# Tuning a minibinder against a Sphingomonadaceae antitoxin

A tryptophan near the end of the target's chain offers a broad aromatic face to an approaching binder. The target is an antitoxin Xre/MbcA/ParS-like toxin-binding domain-containing protein from Sphingomonadaceae, and the binder is a helical protein of 89 residues.

Target: MRQALAIAPGDVAPESPADFEAIRAAREKTARFRDDMAQRASRMFDRTDVTEMLGVTAVAIKKQRQRRQMLGVPYGAEIPYPAAQLVNGEALPNLKRLLEAFGDTHPWEQLMLLTTPVEGFSAHEETPLAILGRRPDQETLRQLVALVASWAV

Starting binder: MSKEEMVKQIVESKEEFLEKLADILEVMRKAGFRDTEEYKALAKIFKKSLESYIKYAEKNVKELDPKEREKALYKAFSFLERLDKVEKN

Predicted complex (target, then binder):
């Protein structure tokens, strides 16, 4: 390997325009996915942000995630936390019921589903997180939990 | 909300997630990223999410009208073909 890098000009093949275009397309599509997830999240908080907002330790945040009290979304070596799940420095009411209902659903899918508008809960479509935020009555909440549980089949 | 409406919403939501992952995996394959840890991680997520979709559809597509059932079946076959490309190439 190192000998291949010690090179006369003819020993290093330039990347073709087609290879460059394919690499650019892959990077663009991946970036668009990450941007979409960040936009759905409103913002991604790192661990420090969340500990400050909730007034708790990093260990406590990890335990809340493990207990399904908060959604953490793996992002390489980090686990950012969607801001959309928080109101006034606290997790939305009844969020735990939805996160538990997801079962083994991957956190990326959970974030997407929690931020995808659904019909049947008001005169217009709303995301599941928006529904939680308006503190729905018990029947509406039960229906929302049932919807989420159905996703986790 | 009716059971048919609920099933349709769930099917469509699961299909949207699968479509996004399948598209990313395809462009990554074309870019030569098949052997990367990022590709392998996404492929694993895609496979698991597809298994969940098929399981859900097997239980619930009977609640859909015939046209929506046919669409879901077509989509399931389409995703299975894409999974083959993810795993076997």
């Amino acid at each position: 390997m190192r000998q291949a890098l010690a090179i006369a000009p003819g020993d290093v093949a330039p990347e073709s325009p087609a290879d460059f275009e394919a690499i650019r397309a892959a990077r663009e599509k991946t970036a668009r996915f990450r941007d979409d997830m960040a936009q759905r999240a409103s913002r991604m908080f790192d661990r420090t942000d969340v500990t400050e907002m909730l007034g708790v330790t990093a260990v406590a945040i990890k335990k809340q995630r493990q207990r399904r009290q908060m959604l953490g979304v793996p992002y390489g070596a980090e686990i950012p936390y969607p801001a959309a799940q928080l109101v006034n420095g606290e997790a939305l009411p009844n969020l735990k019921r939805l996160l538990e209902a997801f079962g083994d659903t991957h956190p990326w899918e959970q974030l997407m589903l929690l931020t995808t508008p659904v019909e049947g809960f008001s005169a217009h479509e709303e995301t599941p997180l928006a529904i939680l935020g308006r503190r729905p009555d018990q029947e509406t909440l039960r229906q929302l939990v049932a919807l989420v549980a159905s996703w986790a089949v | 909300m009716s059971k048919e409406e609920m099933v349709k919403q769930i099917v469509e939501s699961k299909e949207e997630f699968l479509e996004k992952l399948a598209d990313i995996l395809e462009v990554m394959r074309k870019a030569g990223f098949r052997d990367t840890e990022e590709y392998k991680a996404l492929a694993k997520i895609f496979k698991k999410s597809l298994e969940s979709y098929i399981k859900y559809a097997e239980k619930n597509v009977k609640e859909l009208d015939p046209k929506e059932r046919e669409k879901a079946l077509y989509k399931a076959f389409s995703f299975l073909e894409r999974l083959d490309k993810v795993e076997k190439n």

All structures and binding outcomes here are computed, and none is measured. Each design mutates the baseline, the best binder so far, and is compared with it.

## A31->F

In the binder's first helix, A31 rests against target A22 and I23. Carrying A31->F, the binder is predicted to attach far less firmly. No reliable pose emerges, perhaps because the ring is too large for this spot.

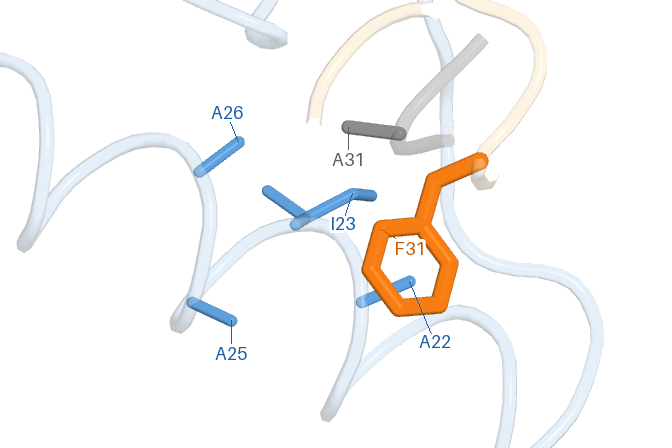
A31->F near target A22, I23 and A26, with the old side chain gray, the new one orange and target residues blue. In every panel, a dashed line is a polar contact in that particular model; the text counts only contacts that most of the models share.

## Q9->N, A31->V and Y56->D

Binder Q9 hydrogen-bonds to the backbone of target E119, A31 meets target A22 and I23, and Y56, in the second helix, lies on target S150 and V153. The predicted binding outlook is strongly negative. The binder cannot be placed with confidence, and the three mutations' effects cannot be separated.

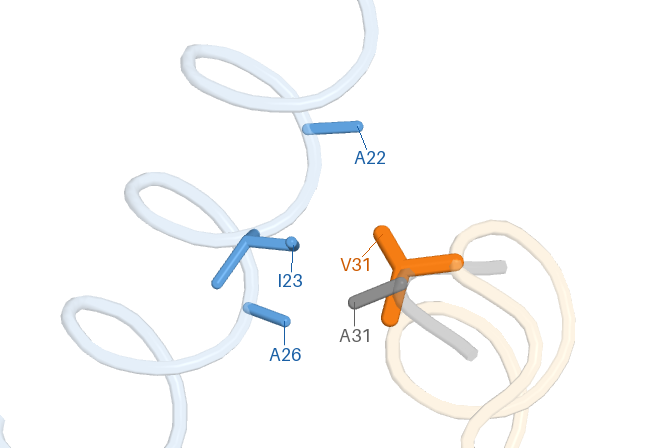
A31->V near target A22, I23 and A26.

## I24->Y, I45->L and Y56->N

First-helix I24 leans on target K29 and F33, second-helix I45 on target H106, and Y56 on target S150 and V153. This design is predicted to bind more weakly than the baseline.

Y24 keeps only target F33, L45 adds target W108, and N56 hydrogen-bonds to the target's S150 backbone. The pose shifts, costing binder E16 its salt bridge to target R40 and binder A31 its packing. The new shapes may fit poorly together.

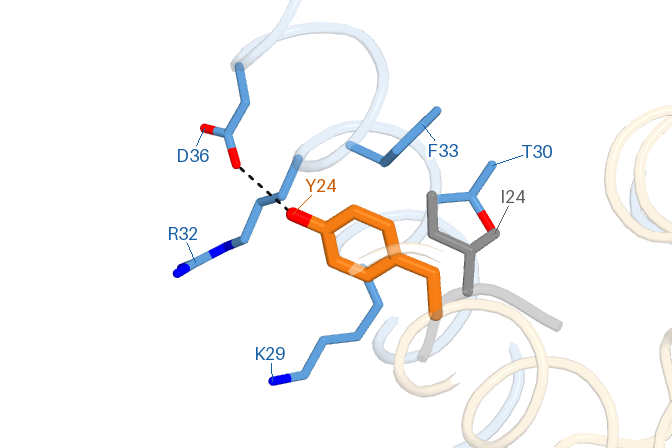
I24->Y near target K29, T30 and F33.

## E5->Q

E5, early in the first helix, has no steady target contact. In the model, E5->Q seems to help, and it is kept. Q5 only grazes target E119, so the benefit may come from removing a negative charge near that glutamate.

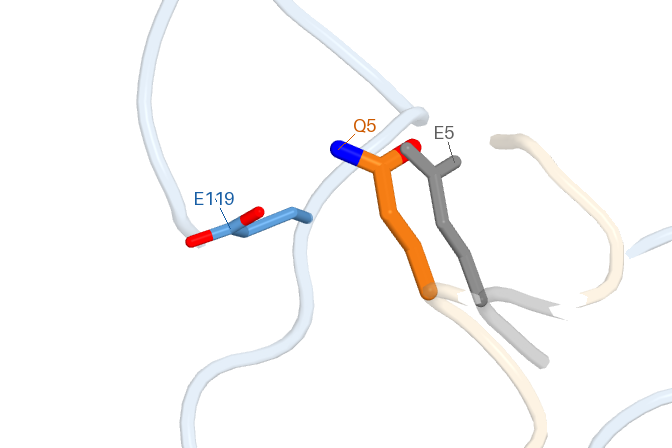
E5->Q near target E119.

## M6->L and Q9->N

Binder M6 sits on target L147, while Q9 now just brushes the target's T116, P117 and V118. With both mutations, the binder is expected to attach more firmly, and it becomes the baseline.

L6 contacts target V118 as well as L147, and N9 hydrogen-bonds to the target's P117 backbone. A branched hydrophobe and a shorter amide plausibly suit this loop, though neither is tested alone.

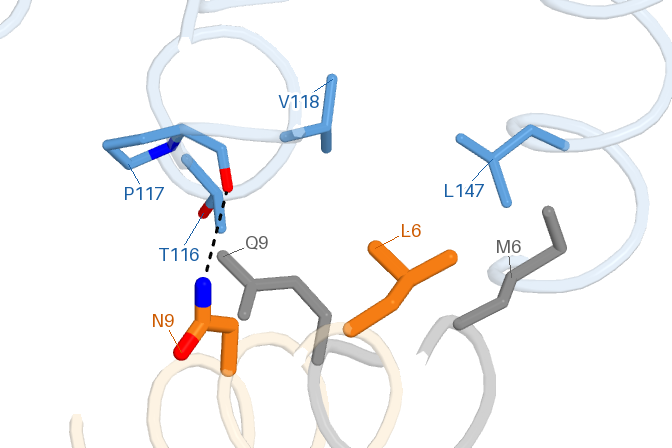
M6->L and Q9->N near target P117, V118 and L147.

## V27->A

First-helix V27 touches target A25, A26 and K29. The computed binding outlook for V27->A is positive, and the mutation is carried forward. A27 still meets target A26 and K29. Alanine favors helices, and its small size may let the two surfaces settle together.

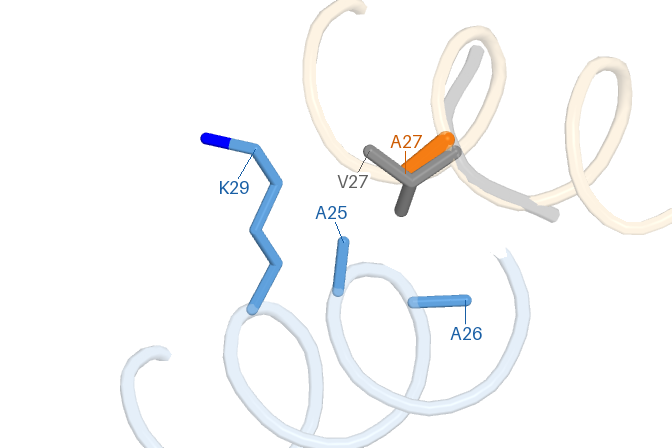
V27->A near target A25, A26 and K29.

## S13->L and E16->F

Midway along the first helix, S13 hydrogen-bonds to target T116, and E16 pairs with target R40 while touching M112. This design is predicted to bind far more weakly.

L13 contacts target L113 and T116, and F16 keeps target M112, but both polar links vanish. The pose shifts, and binder M1, L6 and N9 lose contacts with the target's P117–E119 loop. Added hydrophobic surface apparently cannot compensate.

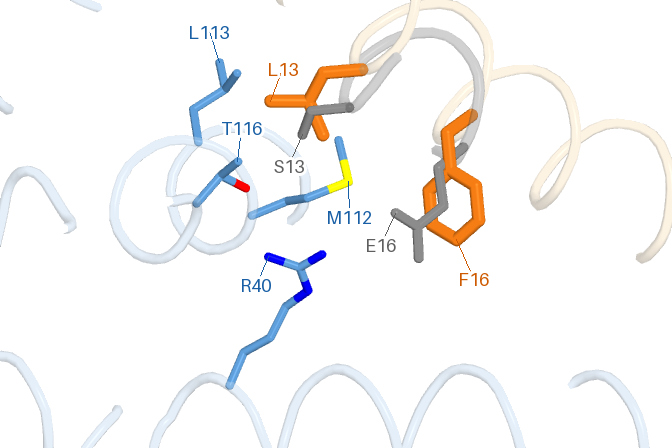
S13->L and E16->F near target R40, M112, L113 and T116.

## L42->V and I45->L

In the second helix, L42 contacts target W108, and I45 contacts target H106 and W108. The pair seems to hurt predicted binding.

L45 keeps both partners, but V42 hardly reaches the tryptophan, so its shorter side chain may be the problem. Elsewhere, binder N9 loses its hydrogen bond and binder Y56 leaves target W151.

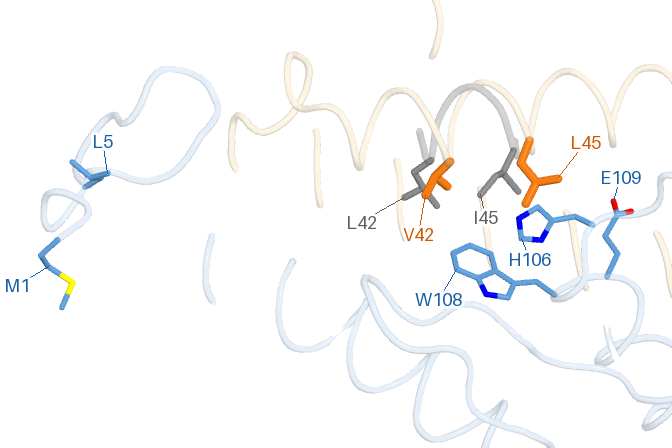
L42->V and I45->L near target H106, W108 and E109.

## A27->W

Binder A27 faces target A26 and K29. Carrying A27->W, the binder is expected to attach less firmly. W27 additionally reaches target A22 and A25, and binder D23 gains a salt bridge to target K29. These gains do not explain the result, although it fits a preference for a small side chain here.

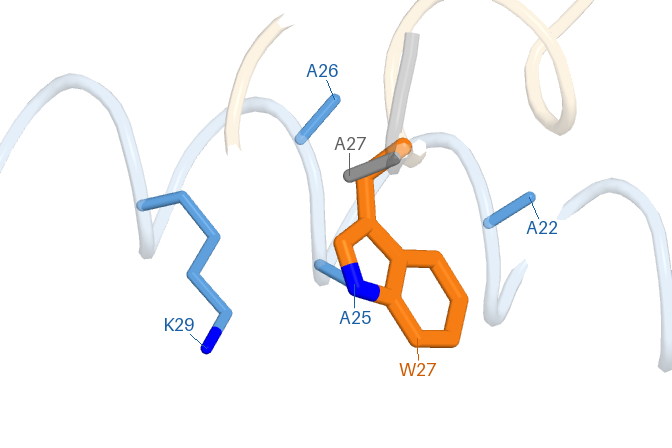
A27->W near target A22, A25, A26 and K29.

## S13->I and K59->M

Binder S13 hydrogen-bonds to target T116, and second-helix K59 has no steady partner. The predicted binding outlook is neutral, so the baseline stays.

I13 nestles among target M112, L113, T116 and W151, and M59 reaches target V153. That packing may offset the loss of the serine's hydrogen bond and of loop contacts from binder M1, L6 and N9.

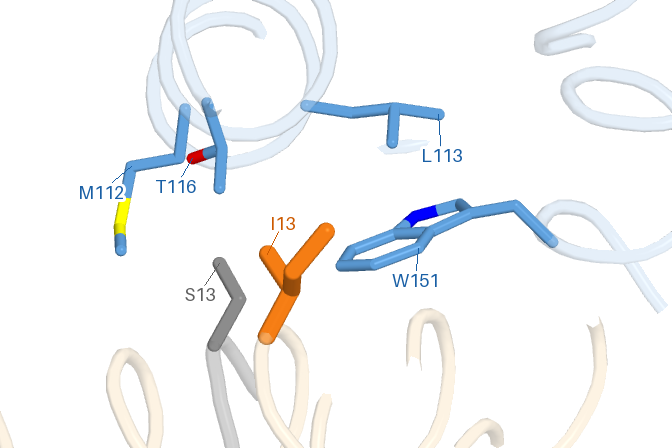
S13->I near target M112, L113, T116 and W151.

## S13->T, M28->E and E38->N

Binder S13 bonds to target T116, first-helix M28 grazes target A26, and second-helix E38 has no lasting contact. This design is predicted to bind more strongly and becomes the baseline.

T13 keeps the hydrogen bond and adds packing on target M112 and L113, as suits a side chain with both a hydroxyl and a methyl. E28 and N38 only skim the target, and binder S49 loses its bond to target E109. Threonine is a plausible contributor, but is not isolated.

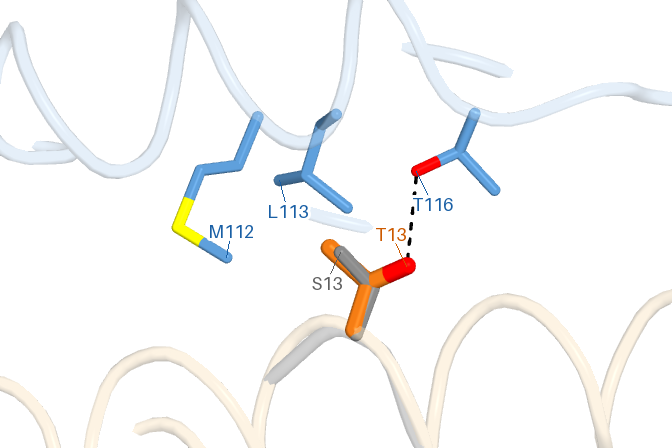
S13->T near target M112, L113 and T116.

## Y56->I

Binder Y56 now lies against target S150 and W151. Y56->I seems to hurt greatly in the prediction.

I56 retains only the tryptophan, binder I10 leaves target L113, and contacts along the target loop rearrange. Tyrosine's long, flat ring probably braces this end of the interface, which also fits the poorer designs containing D56 or N56.

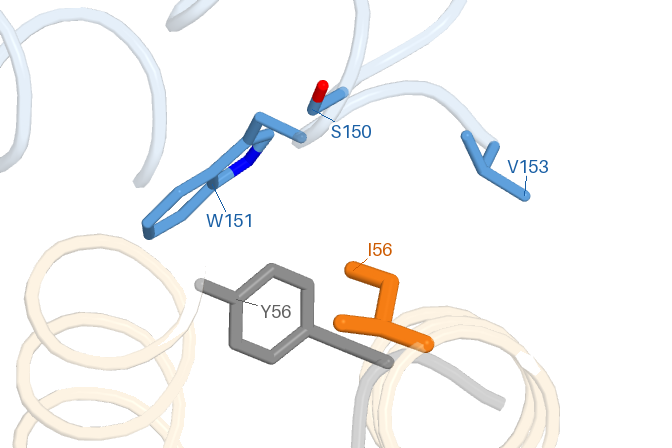
Y56->I near target S150, W151 and V153.

## K55->L

Second-helix K55 rests on target V153. Carrying K55->L, the binder is expected to attach about as firmly, and the baseline stays. L55 touches the same valine, suggesting that lysine's carbon chain already supplies the useful packing.

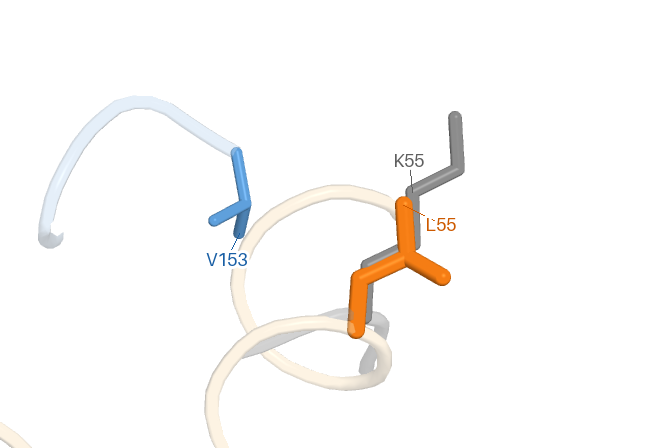
K55->L near target V153.

## A31->V and S52->M

Binder A31 meets target A22 and I23, while second-helix S52 brushes target W151 and V153. The computed binding outlook is neutral, and neither mutation is kept.

V31 holds the same partners, and M52 reaches target D104, T105 and A152. Valine appears tolerable at 31, which casts more suspicion on Y56->D in the earlier design containing both.

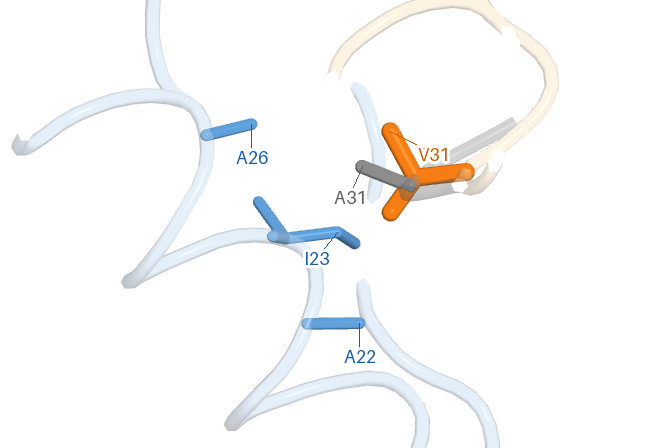
A31->V near target A22, I23 and A26.

## E68->K

E68, in the third helix, makes no steady target contact. This design is predicted to bind more weakly. K68 makes none either, so the contacts leave the result unexplained.

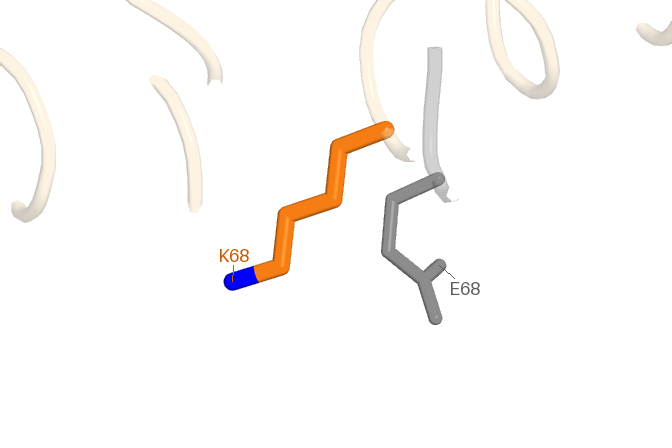
E68->K, with no target residue close enough to draw.

## K85->E

K85, also in the third helix, has no regular partner on the target. K85->E seems to do essentially nothing to predicted binding and is not kept. E85 likewise stays clear of the interface.

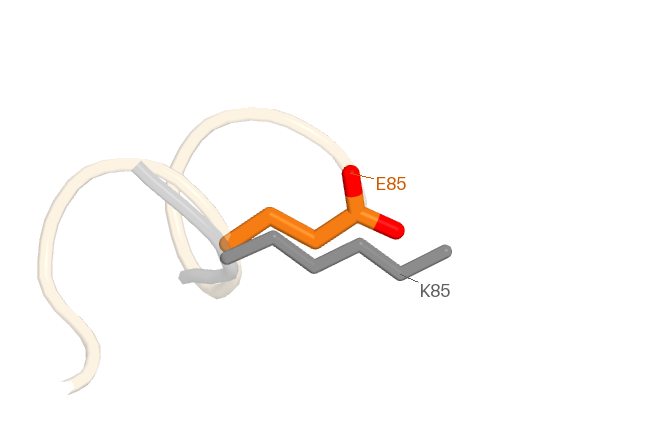
K85->E, with no target residue close enough to draw.

## I10->E

First-helix I10 sits against target L113 and W151. Carrying I10->E, the binder is predicted to attach less firmly.

E10 hydrogen-bonds to target S150 and keeps W151 but loses L113, while binder N9 and T13 lose their bonds to target P117 and T116. A charge is probably costly in this hydrophobic patch.

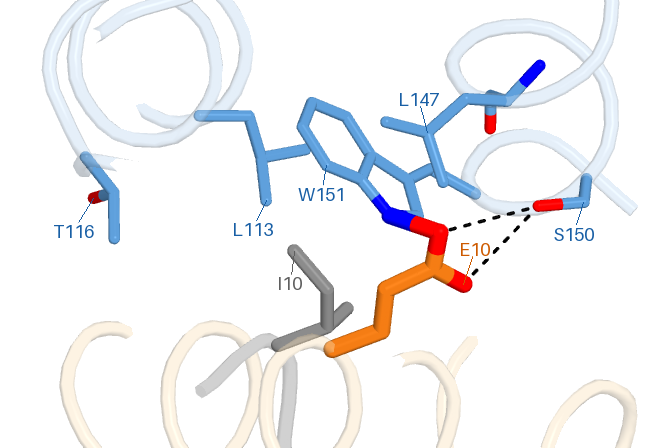
I10->E near target L113, S150 and W151.

## What this target wants

The best design carries E5->Q, M6->L, Q9->N, S13->T, V27->A, M28->E and E38->N. It is predicted to bind far better than the starting binder, with a confidently modelled interface.

Final binder: MSKEQLVKNIVETKEEFLEKLADILEAERKAGFRDTENYKALAKIFKKSLESYIKYAEKNVKELDPKEREKALYKAFSFLERLDKVEKN

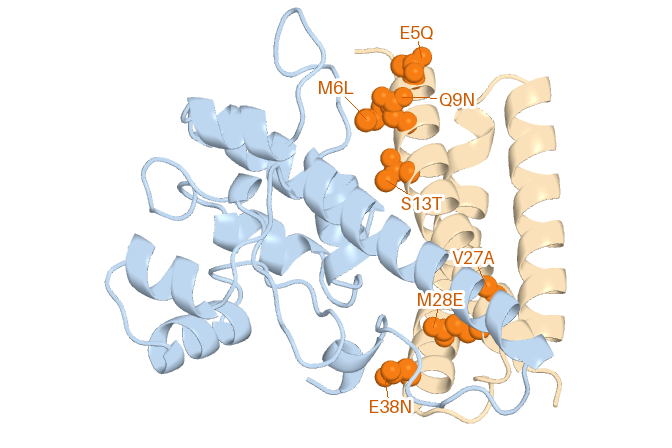
The final complex, with the target pale blue, the binder pale orange and side chains that differ from the start as orange spheres.

The predictions favor a hydrophobic stripe along the binder's first helix: L6 against target V118 and L147, I10 against target L113 and W151, and I24 against target K29, T30 and F33. Binder F17 and L21, never mutated here, cover target W108. From the second helix, L42 and I45 join them, while the aromatic Y56 covers target S150 and W151.

Polar side chains accompany the stripe in the favored design. Binder N9 and T13 hydrogen-bond to target P117 and T116, and binder K14, E16 and K20 form salt bridges to target E109, R40 and D36, respectively. Position 5 does better neutral than acidic, and positions 27 and 31 suit small residues.

The predictions disfavor bulky rings at 27 and 31, an acid at 10, and replacing Y56 with smaller residues. They also caution against shortening L42 or giving up E16's salt bridge, though each is tested only alongside another mutation.